# Design review: a nanobody against a Sulfolobaceae histidine kinase

Target, a Sulfolobaceae histidine kinase (possibly a single domain): MSIKELITKEPITVSYSSSIKDAAKLMRKYNVGSLLVIRDGNAVGIVTERDIIQAISDDIELNESVSRIMSTNLITAESTMDEGDAALLMVNKKIRHLVVTENGKIIGVISLRDIAKILGLETTDTSIW

Starting nanobody, numbered sequentially along the chain: EVQLVESGGGLVQPGGSLTLSCAASGSTFRILTMAWYRQAPGKKRELVAGIDFEDRTSYMDSVKGRFTISRDNAKNSVYLQMNSLRAEDTAVYYCAASHTVGDPPEIEYDYWGQGTLVTVSS

The two are predicted to dock like this:
Amino acid sequence: MSIKELITKEPITVSYSSSIKDAAKLMRKYNVGSLLVIRDGNAVGIVTERDIIQAISDDIELNESVSRIMSTNLITAESTMDEGDAALLMVNKKIRHLVVTENGKIIGVISLRDIAKILGLETTDTSIW
Amino acid sequence: EVQLVESGGGLVQPGGSLTLSCAASGSTFRILTMAWYRQAPGKKRELVAGIDFEDRTSYMDSVKGRFTISRDNAKNSVYLQMNSLRAEDTAVYYCAASHTVGDPPEIEYDYWGQGTLVTVSS
């Protein structure tokens, strides 16, 4: 199964200079756990709910930029990659979110949870009965 | 895809008023930031007014108090009410929209209209 099939909608994006507070509001508005951070038309990071919790714990002001707290270690994978290979890549790189590309364009972000859910469904379909 | 169509431009005397409209169609669910730009002959395109996903507005200094940006999400439309028009406001006005949340002057816009001409002259 290719990881392209896990992408159900385009990622929600924020400008690199957007506030942490606006990131939290956007995550709540669209019910998403992560945002792709854009600078000059390019993906430069990912900010997650976990990053926001860490920022609060570190006494970072919520009016500061998401760039202060974002992950810049963006690992990409082609949309044709198998979900098992994607999971291994994410574990090996110690990342929970993988940027998916097709023809040089970002088409989505998938999480390790997304992959685990599909692996669980496939196992359930073959092992429950 | 999103398409933007501007309307409301025309010829007006100094001190007059115009309302520009921009209707969005297509996959408009993801439009988070909208703006009006203008470009006078021989000049660079410049941001006039912007409105973000929280309806917070921003304006270039020379139009503050004269122009008002607003949006109607039910009609997928953004408006620019222009009052007390001056000759220097003569330009082609463009509607712009972005999938990105951020300050209108600091983000890149994914979609642009074809423009509507505003001419302010005696």

All structures and binding effects described here were predicted by computation, not measured in a laboratory.

## Step 1: E108I

The binder's E108, in CDR3, lay against target D40, putting two negative charges together. With E108I present, the binder's hold was predicted to tighten, and this variant became the current lead.

I108 only grazed target D40 and G41, while binder R30 shifted its packing from target E10 to K9 and I12. The gain probably came from removing an awkward glutamate, since isoleucine added little contact.

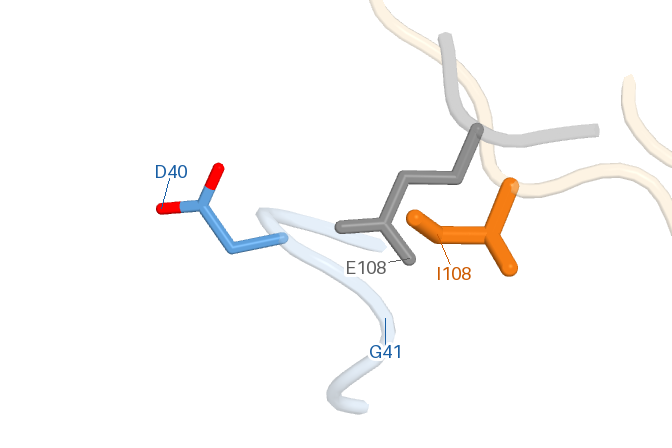
E108I beside target D40 and G41, with the old side chain gray, the new one orange and target residues blue. These views use one predicted model apiece and draw its polar contacts as dashes; only those that persist from model to model count as bonds in the text.

## Step 2: V101A

V101 in CDR3 made backbone hydrogen bonds to target T13, S15 and S18 and touched V14 and L26. Predicted binding by the V101A variant far surpassed that of the current lead, and the mutation was carried forward.

Alanine kept all these contacts except the S18 bond, and binder T100 gained contact with target I38. A smaller side chain may have let the loop settle better against the target's strand.

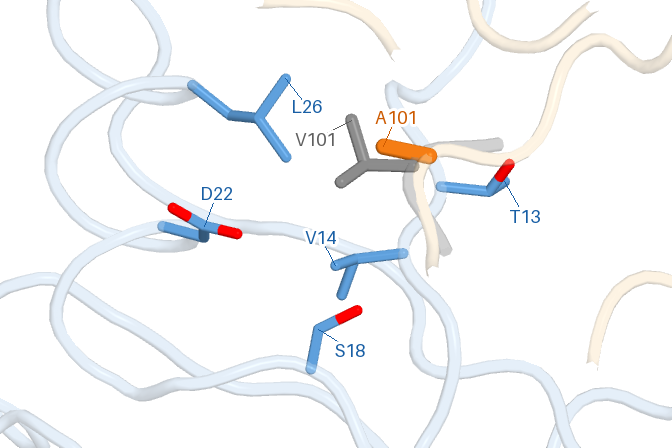
V101A with target T13, V14, S18, D22 and L26.

## Step 3: F53K

F53 in CDR2 rested on the target helix at D22, K25 and L26. Set against the current lead, the F53K variant was a far weaker binder in the prediction and was discarded.

The nanobody adopted a different pose, with K53 against target Y30. Lysine probably suited the original patch poorly, lacking a broad nonpolar face and bringing positive charge near target K25.

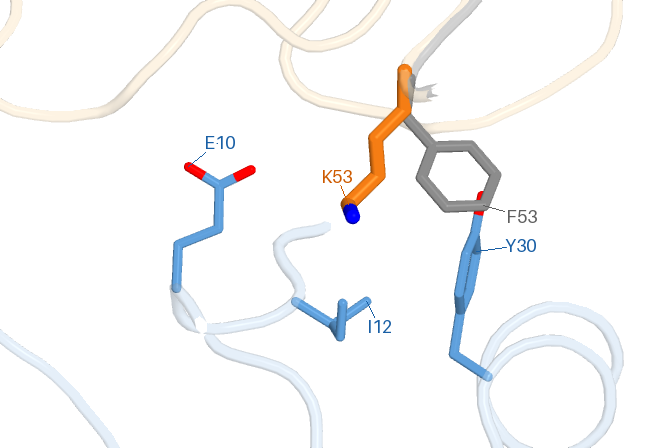
F53K with target E10, I12 and Y30, the old binder overlaid on the new pose.

## Step 4: A101L

The binder's A101 paired its backbone with target T13 and S15 and touched V14 and L26. The A101L variant was one to drop, with far worse predicted binding.

Leucine kept the pairing and restored the bond to target S18, but lost V14, while binder F53 lost contact with target K25. With valine also inferior to alanine, limited room was the likely explanation.

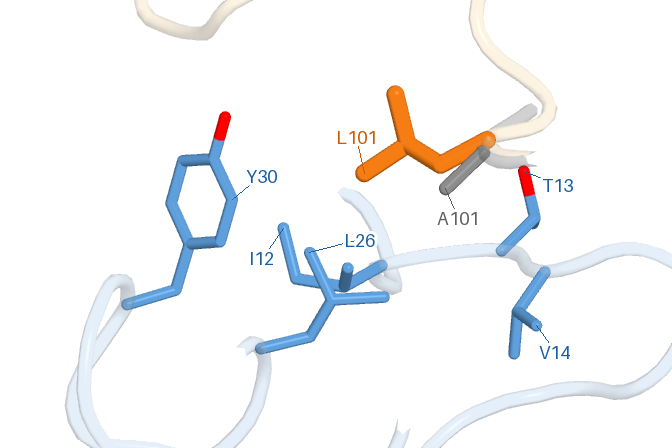
A101L with target I12, T13, V14, L26 and Y30.

## Step 5: I108N

In the current lead, I108 leaned on target D40. In the I108N variant, predicted recognition of the target was about equal, so isoleucine stayed.

Asparagine formed a hydrogen bond to the backbone of target G41. That bond may only have offset the lost packing and the cost of displacing water.

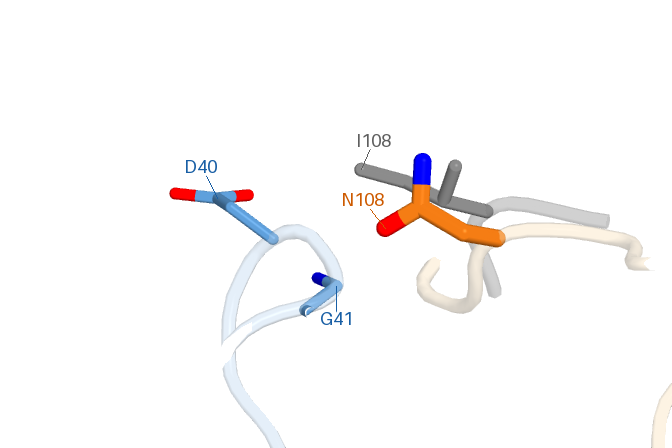
I108N with target D40 and G41.

## Step 6: R30W

R30 in CDR1 hydrogen-bonded to the backbone of target E10 and touched target I12 and Y30. Benchmarked against the current lead, the R30W variant ranked about equally for predicted binding and was not adopted.

Tryptophan lost the bond but lay against target K9, I12 and Y30, apparently trading a polar contact for ring packing.

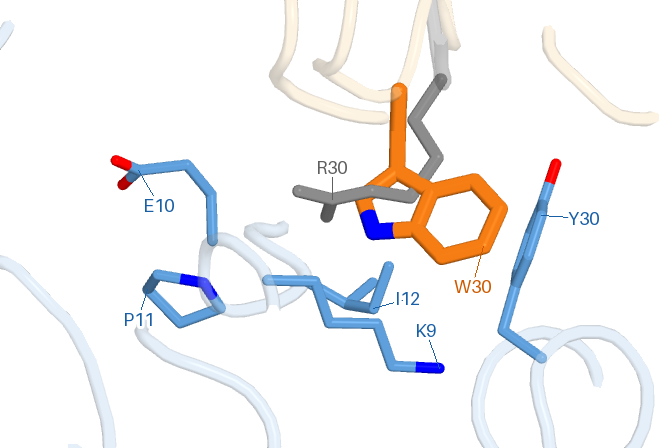
R30W with target K9, E10, P11, I12 and Y30.

## Step 7: E106T

E106 in CDR3 formed a hydrogen bond with target S17. With E106T present, the binder's hold was expected to stay much the same, and glutamate was retained.

The shorter threonine scarcely reached target S15 and S17, suggesting that the original bond contributed little.

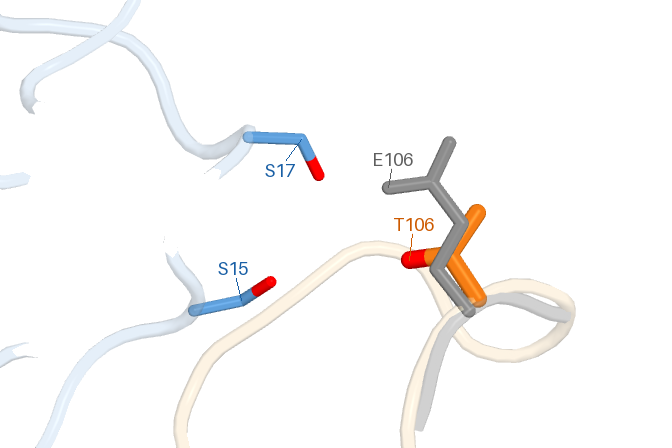
E106T with target S15 and S17.

## Step 8: R30Y

This mutation replaced binder R30, which contacted the target's E10 backbone, I12 and Y30. Modelled binding by the R30Y variant resembled that of the current lead, which stood.

The tyrosine touched target K9 and I12, and binder H99 gained a hydrogen bond to target E10. The site seemed to accept several large side chains, charged or not.

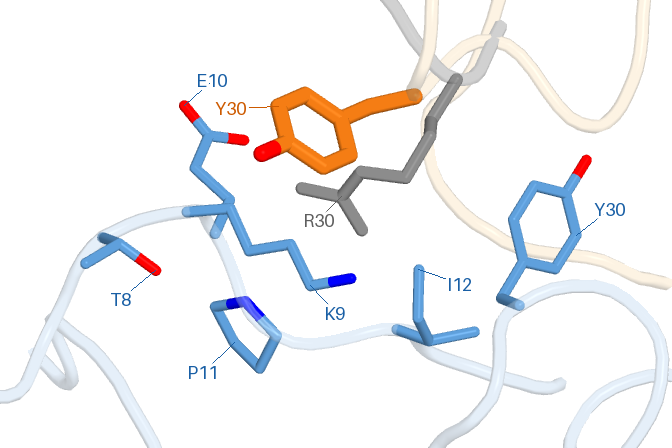
R30Y with target residues T8 through I12 and Y30.

## Step 9: T100Q

T100 in CDR3 hydrogen-bonded to target T13 and nestled against T13, V14, S15 and I38. The T100Q variant was predicted to be a much weaker binder than the current lead and was set aside.

Glutamine kept only a glancing contact with target S15. Though also polar, it was probably too long to reproduce threonine's close fit.

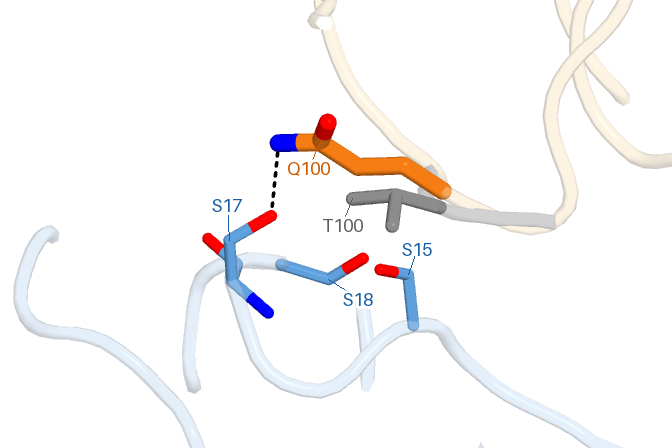
T100Q with target S15, S17 and S18, the old binder overlaid on the new pose.

## Step 10: F53A

F53A removed the binder's ring from target D22, K25 and L26. This variant was dropped, as it was computed to bind worse.

A53 made a backbone hydrogen bond to target K29, but the helix packing vanished, binder E54 lost its salt bridge to target K25, and CDR1 contacts rearranged. Together with F53K, this suggested that the ring helped seat CDR2 on the helix.

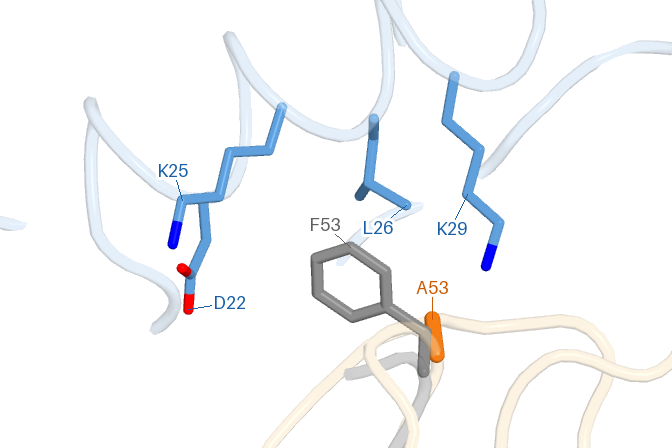
F53A with target D22, K25, L26 and K29.

## Step 11: T100Y

T100Y replaced the binder threonine that bonded to target T13 and touched V14, S15 and I38. Predicted recognition was far poorer than in the current lead, so threonine stayed.

Tyrosine touched target T13 and I38 but lost the hydrogen bond and the other packing. Like glutamine, it probably placed its polar group too far from the backbone.

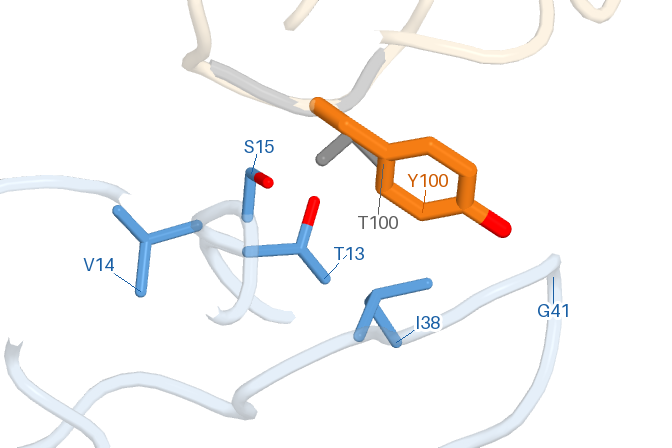
T100Y with target T13, V14, S15, I38 and G41.

## Step 12: I108D

I108D put an acid where binder I108 touched target D40. Benchmarked against the current lead, the variant ranked about level for computed binding and was not kept.

Aspartate touched target D40 and, like asparagine, bonded to the G41 backbone. Charge repulsion alone therefore seemed insufficient to explain step 1; glutamate's longer reach may have mattered.

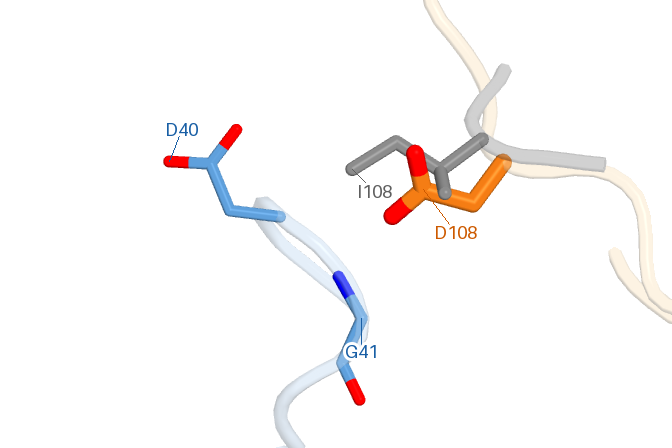
I108D with target D40 and G41.

## Step 13: L32V

L32 in CDR1 sat against target Y30. With L32V present, the binder's hold was predicted to strengthen, and this variant became the current lead.

Valine kept that contact. Binder H99 now paired backbone to backbone with target T13 and touched E10, while binder R30 exchanged target Y30 for K9. The shorter side chain may have allowed CDR3 to align better with the strand.

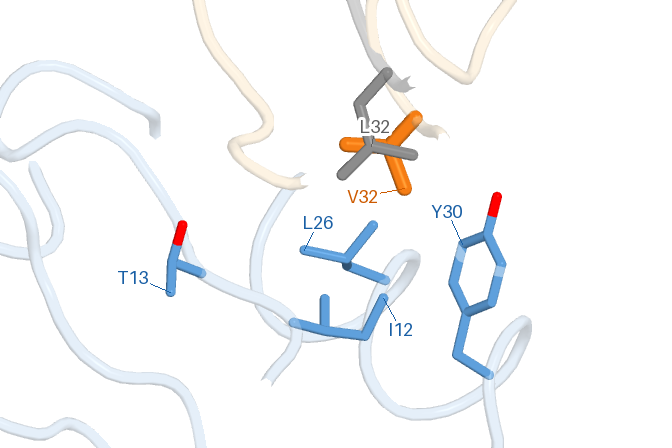
L32V with target I12, T13, L26 and Y30.

## Step 14: R56Y

R56 in CDR2 formed a salt bridge with target D22. Predicted binding by the R56Y variant trailed far behind that of the current lead, so arginine stayed.

Tyrosine found no stable contact, and the nanobody bound in a different pose. The charge pair had probably helped orient CDR2.

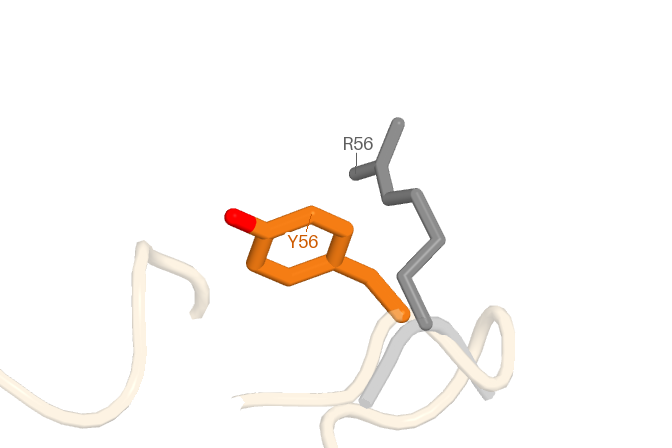
R56Y, with the old binder overlaid on the new pose.

## Step 15: E54R

E54 in CDR2 formed a salt bridge with target K25. Set against the current lead, the E54R variant was modelled as a far weaker binder and was rejected.

The pose shifted, and R54 lay against target Y30. Reversing the charge likely turned attraction to target K25 into repulsion.

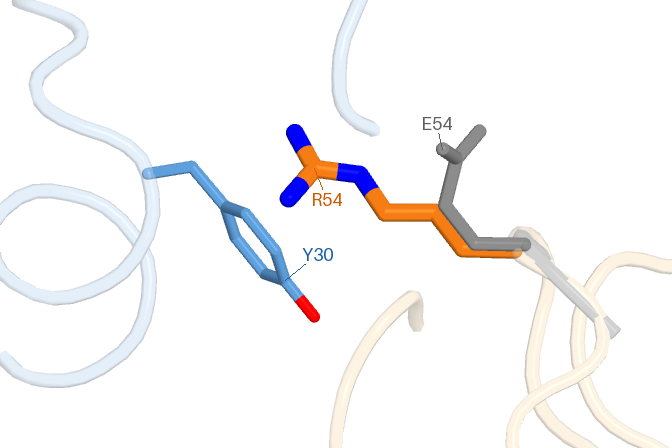
E54R with target Y30, the old binder overlaid on the new pose.

## The resulting design

The best design was L32V+V101A+E108I, predicted to bind far better than the starting nanobody through a confidently modelled interface.

Final sequence: EVQLVESGGGLVQPGGSLTLSCAASGSTFRIVTMAWYRQAPGKKRELVAGIDFEDRTSYMDSVKGRFTISRDNAKNSVYLQMNSLRAEDTAVYYCAASHTAGDPPEIIYDYWGQGTLVTVSS

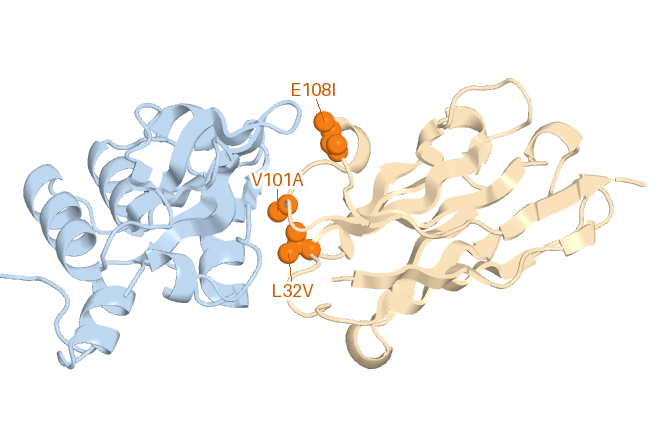
The final complex, with the target pale blue, the binder pale orange and side chains changed from the start as orange spheres.

## What the target wants from a binder

The predictions favored a compact CDR3 against the target strand at T13 to S15, held by backbone pairing from binder H99 and A101. Position 101 did best with alanine and position 100 with the short, hydrogen-bonding threonine. The larger residues tried at either fared much worse.

On the target helix, they favored an aromatic binder F53 flanked by complementary charges, with E54 facing target K25 and R56 facing target D22. Removing the ring or breaking either charge pair was costly. In CDR1, valine was preferred to the longer leucine at position 32, against target Y30.

Binder positions 30, 106 and 108 were more tolerant, although glutamate was disfavored at 108. New rings at 30 and new hydrogen bonds at 108 brought no further predicted gain, whereas trimming side chains at 32 and 101 did.